Substitutions in a nanobody directed at a DUF6968 protein

An asparagine in a target loop marked one end of the site, where it was hydrogen-bonded to CDR1 of the starting nanobody. The target was a DUF6968 domain-containing protein from unclassified Hyphomicrobiales. All structures and binding outcomes were computed, and none was measured.

Target sequence: MLKRRLNLKIQNSLLFVDIRVFPPRESDGCWMCRYEIEWPEGRQTMEAGGSDSVQSLIGALQMIGADLYTSSYHRNGELQSLGDGWTGYGFPVPYNLRDALIGEDARFF

Starting binder sequence: DVQLQASGGGSVQAGGSLRLSCVASQNILDFYTMGWYRQVPGSQRERVALITNDGWSIAGSVEGRFTISRDNAKNSIYLQMNNLKPEDSAVYYCRAYLGREYWGQGTQVTVSS

Backbone model:
Amino acid sequence: MLKRRLNLKIQNSLLFVDIRVFPPRESDGCWMCRYEIEWPEGRQTMEAGGSDSVQSLIGALQMIGADLYTSSYHRNGELQSLGDGWTGYGFPVPYNLRDALIGEDARFF
Amino acid sequence: DVQLQASGGGSVQAGGSLRLSCVASQNILDFYTMGWYRQVPGSQRERVALITNDGWSIAGSVEGRFTISRDNAKNSIYLQMNNLKPEDSAVYYCRAYLGREYWGQGTQVTVSS
Repeated sequence: MLKRRLNLKIQNSLLFVDIRVFPPRESDGCWMCRYEIEWPEGRQTMEAGGSDSVQSLIGALQMIGADLYTSSYHRNGELQSLGDGWTGYGFPVPYNLRDALIGEDARFF
Repeated sequence: DVQLQASGGGSVQAGGSLRLSCVASQNILDFYTMGWYRQVPGSQRERVALITNDGWSIAGSVEGRFTISRDNAKNSIYLQMNNLKPEDSAVYYCRAYLGREYWGQGTQVTVSS
């Protein structure tokens, strides 16, 4: 299981967004990679599909990036960068969202 | 502006199937993140599925039962819903996102036991 925590600053409150990625599993001739995002409003659980285990993992990471960059928390400037010199959230995005990446996310992904 | 037209909802008994369609007014599928969401009155919209050129994801609660797909020639995305359960009853919305978001008007799915 892979984990990452991001910080949310809403007004003067500090909250957390916990992200979990589970080992890919084979299901009905394809691979599925479960990921969870613990938003303040509730847990989001999703399955990213792929043709092999690696592709499903990459897909999950990209879909997490998509969820972060399309969130109101990102749009409102409330979702904080990963930190320790990394501007951005530390996740790639699908190709169609590449121009939304910021900082080190844009440089490395 | 992008207009999205969702259709294919209806009433079915538990175990039945439905196929939802969402047609975009413009050629956007190569550029937008497309998705299906659902909402029960009094609750927030719940993401059901996403699709891009690079891949797709589906909510864990419907994995193995629902499949998202697209047809670029028809500017359409689809949600194939199999083995429907009463808890799948909701208004289903399609969404297109690229910096700005657009929503369809929704299509009602009702699953009776």

Residues are numbered sequentially along each chain, not by an antibody scheme. Besides holding that asparagine, N96, the binder paired backbone to backbone with target strand residues T45, E47 and G49, and met a target helix at M63, D67 and T70.

Step 1. The first substitution was S to T at position 57 in CDR2, where serine hydrogen-bonded to target Y35 and lay against A48. Predicted affinity decreased relative to the starting design. No reliable pose emerged, but the added methyl group may have crowded a close-fitting site.

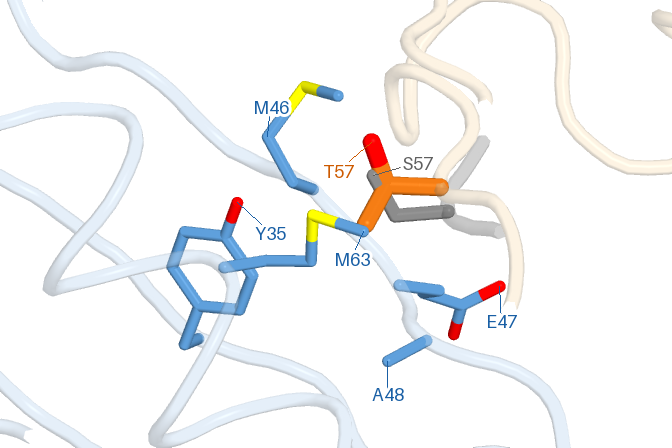
S to T at position 57, with the old side chain gray, the new one orange, and target residues including Y35 and A48 blue. Only one of the repeated predictions is pictured each time, with dashes for its possible hydrogen bonds; the text counts only contacts that most of the models share.

Step 2. S to A at position 57 was combined with I to L at position 58, whose backbone paired with target E47. With both in the sequence, expected affinity was lower. The binder could not be placed with confidence. Losing the hydroxyl bonded to target Y35 was a plausible cause, though not an isolated one.

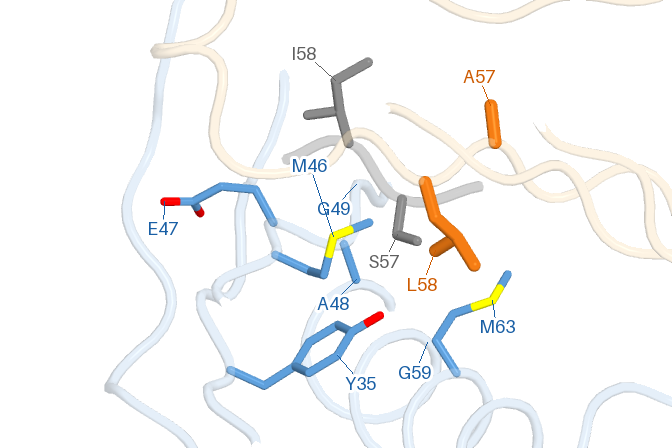
S to A at position 57 and I to L at position 58, overlaid on the earlier pose near target Y35 and E47.

Step 3. T to Q at position 52 replaced a CDR2 threonine resting on target P94 and N96. Modelled affinity fell. The pose was uncertain, and glutamine may have been too long to fit beside this loop.

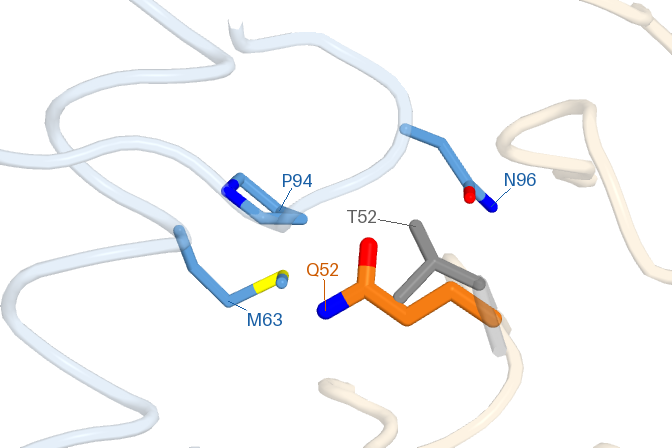
T to Q at position 52, with target M63, P94 and N96.

Step 4. D to L at position 54 replaced a CDR2 aspartate that touched target Y95 and hydrogen-bonded to its backbone. The result was a predicted affinity loss, with no dependable pose. A leucine side chain cannot form that bond, which may account for it.

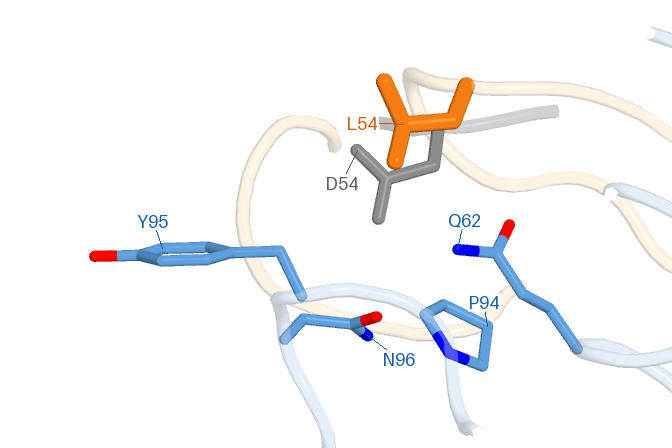
D to L at position 54, with target P94, Y95 and N96.

Step 5. D to W at position 54 and S to K at position 57 replaced the hydrogen-bond partners of target Y95 and Y35. Computed affinity decreased relative to the running best, still the starting design. No clear binding mode was found, and either larger side chain could have been responsible.

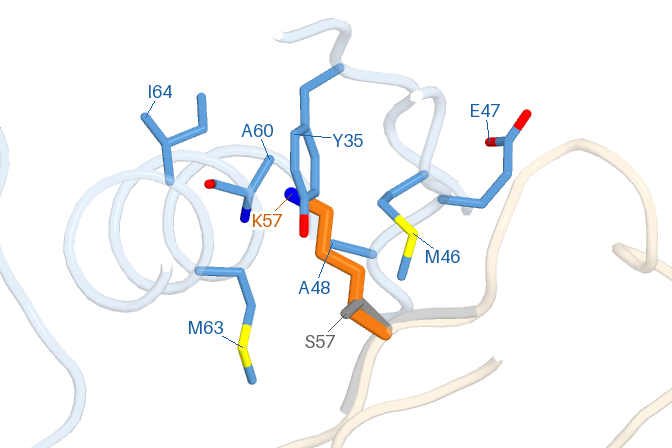
S to K at position 57, overlaid on the earlier pose near target Y35, M46 and M63.

Step 6. T to Y at position 33 replaced a CDR1 threonine hydrogen-bonded to target N96. Once tyrosine was present, predicted affinity was much higher, and this variant became the running best. Binder Y33 lay against target T70 and hydrogen-bonded to it, while binder Y32, T52 and S57 gained contacts with target L97, M63 and M46, respectively. By reaching the helix, the ring probably seated both binder loops more closely.

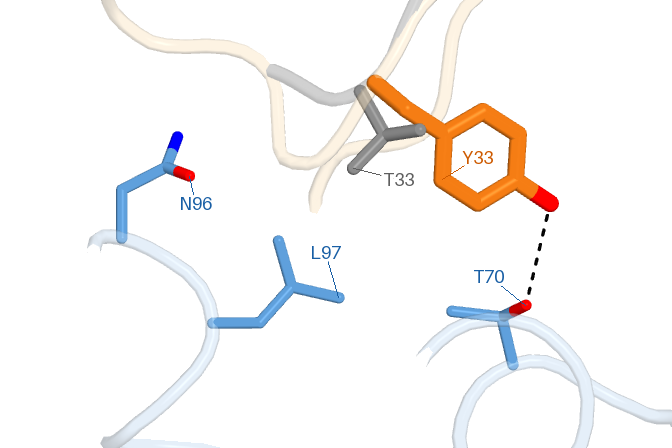
T to Y at position 33, with target T70, N96 and L97.

Step 7. A to T at position 59 in CDR2 accompanied Y to N at position 97 in CDR3. The alanine had grazed target T45 and M46; the tyrosine had covered target T70 and hydrogen-bonded to R75. Modelled affinity fell sharply, leaving no trustworthy pose. Lost helix contact or crowding at the strand could have contributed.

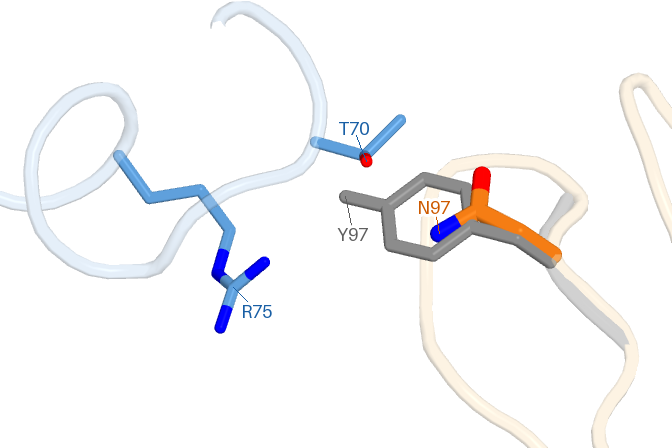
Y to N at position 97, overlaid on the earlier pose near target T70 and R75.

Step 8. I to L at position 58, the backbone partner of target E47, was tested alone. Predicted affinity was near parity, and the substitution was not kept. The backbone bond persisted, probably explaining the tolerance, since it needs no particular side chain. Binder Y33 lost its hydrogen bond to target T70, while binder Y97 gained one to that residue's backbone.

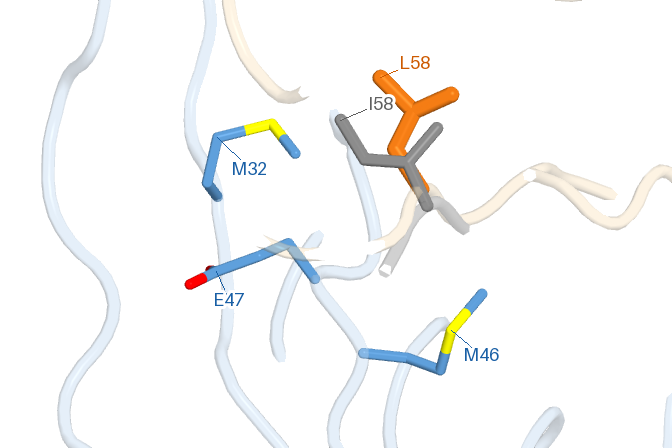
I to L at position 58, with target M32, M46 and E47.

Step 9. T to W at position 52 was paired with S to V at position 57. The threonine had touched target M63 and P94, and the serine target Y35, M46 and A48. Computed affinity decreased greatly relative to the running best. Both new side chains reached target M63, but hydrogen bonds to target Y35 and Y95 disappeared, as did packing of binder Y33 on target T70. The added bulk may have displaced neighboring contacts.

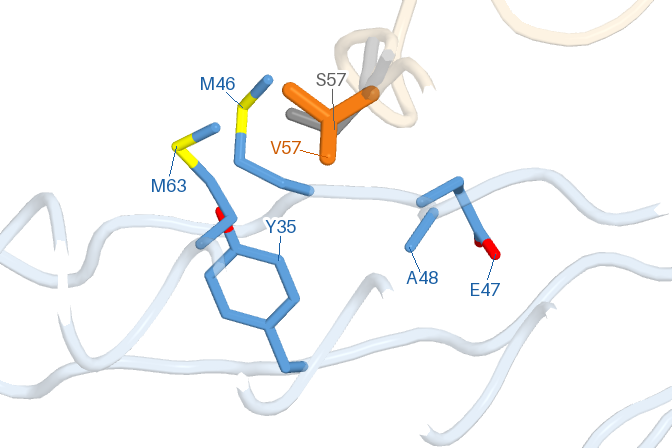
S to V at position 57, with target Y35, M46, A48 and M63.

Step 10. T to S at position 52, beside target M63 and P94, was combined with I to L at position 58, opposite target E47. With both present, expected affinity was much lower. Binder S52 kept target P94 but lost M63, and binder S57 lost target M46. Because leucine alone had been tolerated, the missing threonine methyl group was the likelier cause.

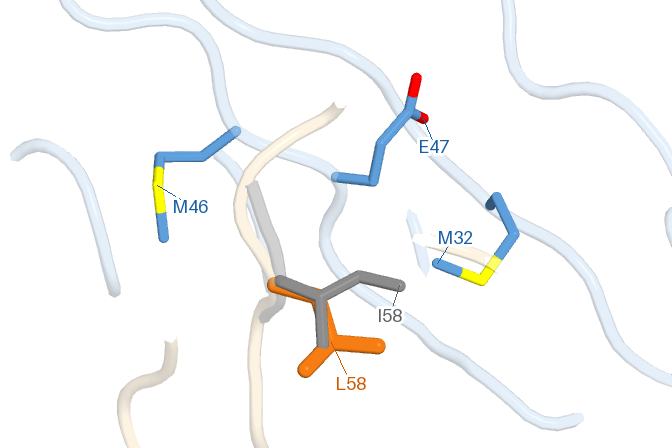
I to L at position 58, beside target M32, M46 and E47.

Step 11. I to E at position 58 and Y to S at position 97 altered the partners of target E47 and of target T70 and R75, respectively. Modelled affinity fell steeply, and the pose was unresolved. Repulsion from target E47 and removal of the aromatic ring were both plausible causes.

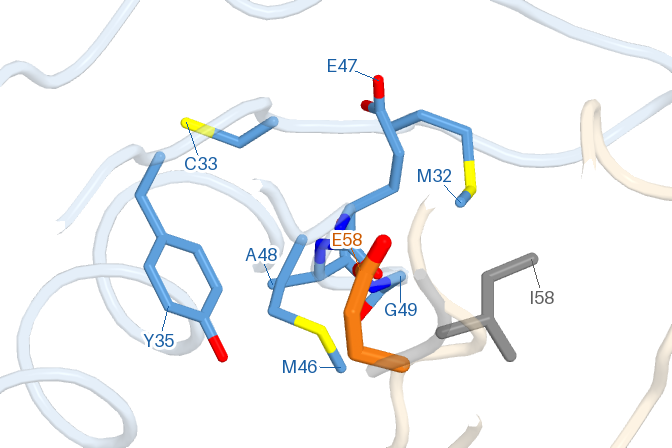
I to E at position 58, overlaid on the earlier pose near target M32, M46 and E47.

Step 12. Y to S at position 32 shortened a CDR1 side chain lying on target L97 and A100. The prediction was approximate parity, and tyrosine was retained. Serine still touched target L97 and hydrogen-bonded to the backbone of target N96, which may have offset the missing ring.

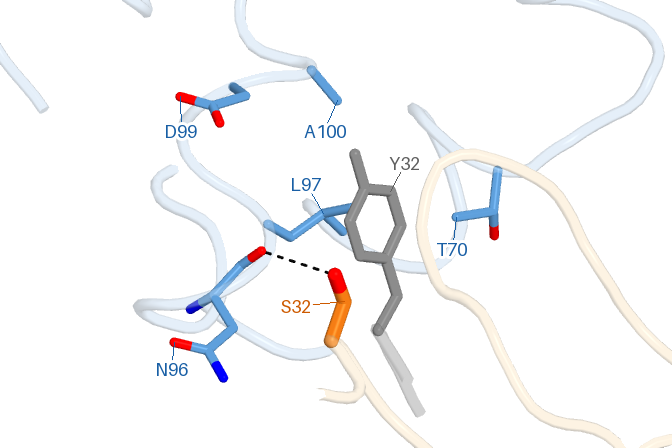
Y to S at position 32, with target N96, L97 and A100.

Step 13. T to S at position 52 was paired with G to V at position 55, also in CDR2. The threonine had rested on target M63 and P94, whereas the glycine only brushed M63. Predicted affinity increased, and both substitutions joined Y33 in the running best. Binder V55 packed against target G59, M63 and P94, and binder S52 hydrogen-bonded to target N96. Binder Y33 gained target M63 and A66, although hydrogen bonds from binder Y33 and D54 to target T70 and Y95 were lost. Valine apparently supplied the nonpolar contact that serine lacked.

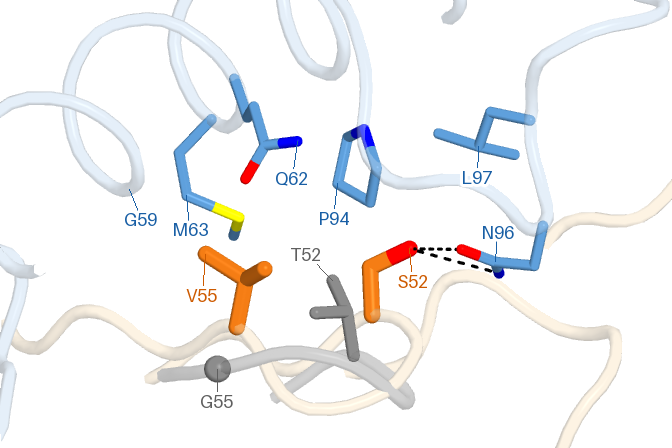
T to S at position 52 and G to V at position 55, with target G59, M63, P94 and N96.

Step 14. E to Y at position 101 changed a CDR3 residue with no consistent target contact. Expected affinity was essentially unchanged, and the substitution was not adopted. The tyrosine packed on and hydrogen-bonded to target T70, but the salt bridge from binder R47 to target D67 and the backbone bond from binder G60 to target T45 were lost. These effects may have cancelled.

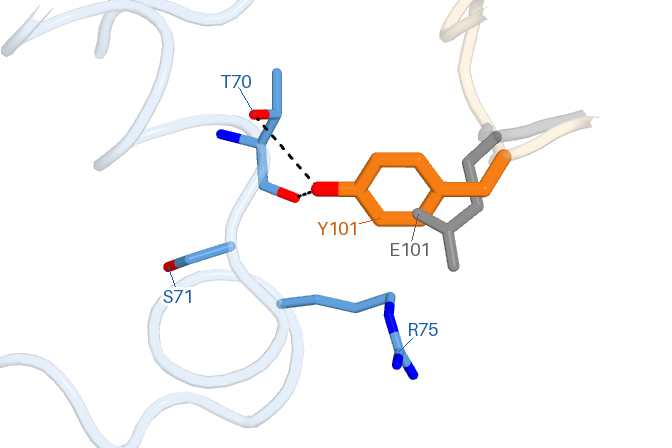
E to Y at position 101, with target T70, S71 and R75.

Step 15. Y to R at position 97 replaced the CDR3 ring lying on target T70. Modelled affinity held about steady, and tyrosine stayed. Arginine preserved the packing and bonded to the backbone of target T70, perhaps compensating for its approach to the like charge of target R75.

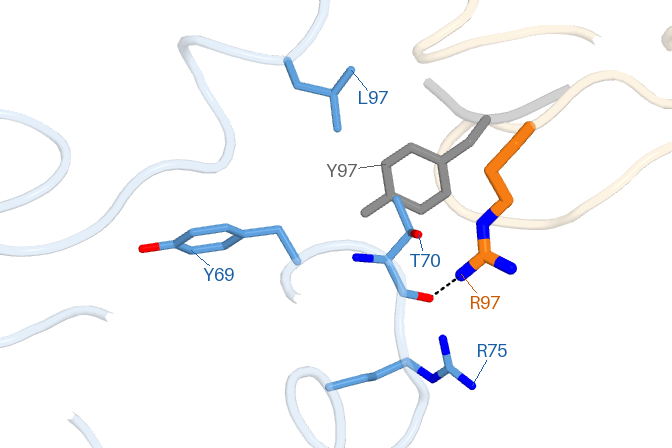
Y to R at position 97, with target Y69, T70 and R75.

Step 16. S to Y at position 52 and V to I at position 55 enlarged residues that together touched target G59, M63, P94 and N96. A large predicted loss followed. Binder Y52 bonded to the backbone of target N96, but binder N53 lost its bond to that residue and binder I55 missed target P94. The pair was probably too bulky for the space.

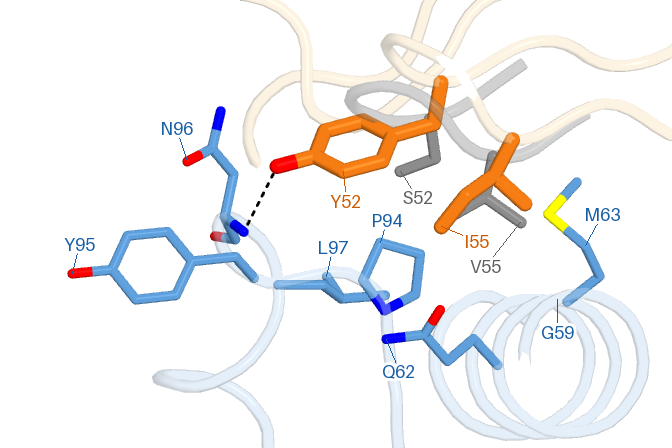
S to Y at position 52 and V to I at position 55, with target G59, M63, P94 and N96.

Step 17. Y to G at position 33 accompanied E to V at position 101. The tyrosine had spanned target M63, A66, T70 and L97 and hydrogen-bonded to D67; the glutamate had no regular partner. Computed affinity decreased markedly relative to the running best. Neither new residue held a target contact. Removal of the ring was the likely cause, although it was not tested separately.

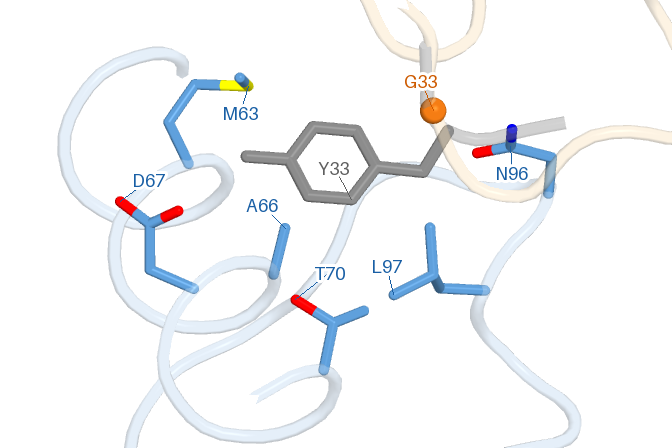
Y to G at position 33, with target M63, A66, D67, T70 and L97.

Step 18. S to P at position 52 replaced the serine that touched target P94 and hydrogen-bonded to N96. With proline in place, predicted affinity was much lower. It contacted target M63 and P94, but neither it nor binder N53 bonded to target N96. Proline lacks a hydroxyl and restricts the backbone, so it may also have distorted CDR2.

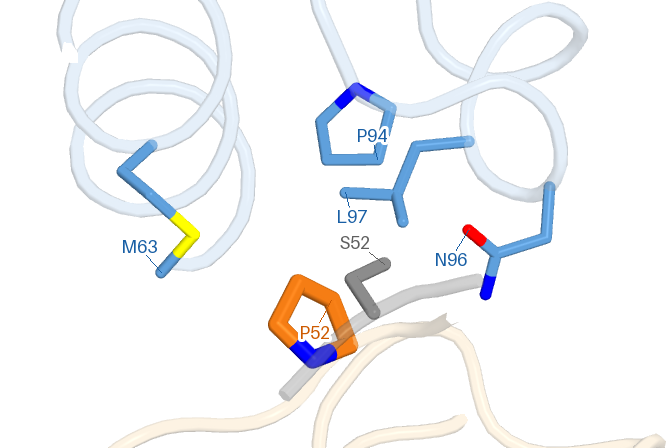
S to P at position 52, with target M63, P94 and N96.

Step 19. V to G at position 55 removed the side chain lying on target G59, M63 and P94. The predicted affinity loss was large. Glycine scarcely reached target M63, and CDR1 rearranged its bonds to target N96. This reversal isolated the valine and suggested that the gain in step 13 depended on it.

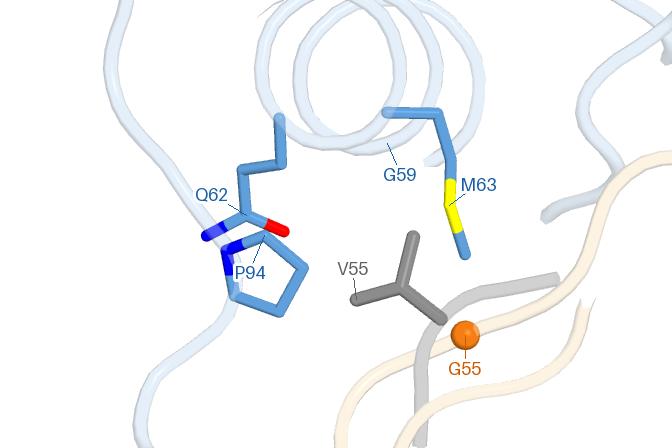
V to G at position 55, with target G59, M63 and P94.

The best design overall came from step 13 and carried T to Y at position 33, T to S at position 52 and G to V at position 55. Its interface was modelled with confidence, and its predicted affinity was far above that of the start.

Final binder sequence: DVQLQASGGGSVQAGGSLRLSCVASQNILDFYYMGWYRQVPGSQRERVALISNDVWSIAGSVEGRFTISRDNAKNSIYLQMNNLKPEDSAVYYCRAYLGREYWGQGTQVTVSS

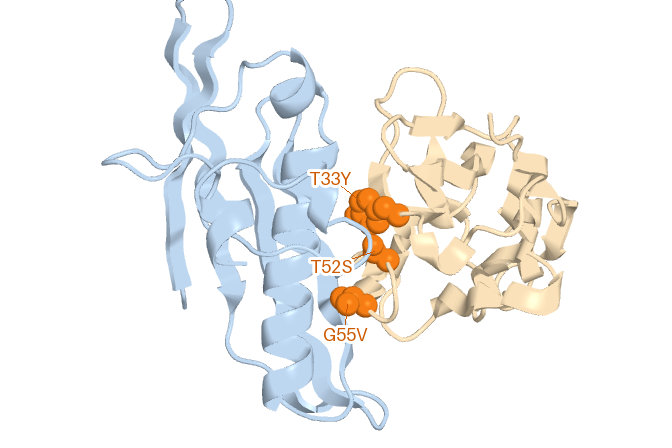
The final complex, with the target pale blue, the binder pale orange and side chains that differ from the start as orange spheres.

The predictions favored a binder that covered the nonpolar surface around target M63 and P94 while keeping the surrounding hydrogen bonds. This meant tyrosine at binder position 33 to reach the helix, valine at 55, and a small hydroxyl-bearing residue at 52, where serine was favored only alongside that valine. Serine at binder position 57, facing target Y35, and aspartate at 54 fared better than every variant that replaced them. Binder W56, I58 and G60 paired with the target strand, and binder R47 and E63 formed salt bridges with target D67 and R25, though of these only position 58 was varied, and it accepted leucine.

Binder position 97 suited a large side chain on target T70, either tyrosine or arginine, while serine at 32 and tyrosine at 101 made little difference. The predictions disfavored bulk or proline at 52 and glycine at 55 beside S52. From paired substitutions only, they also argued against glycine at 33, glutamate at 58 and short side chains at 97.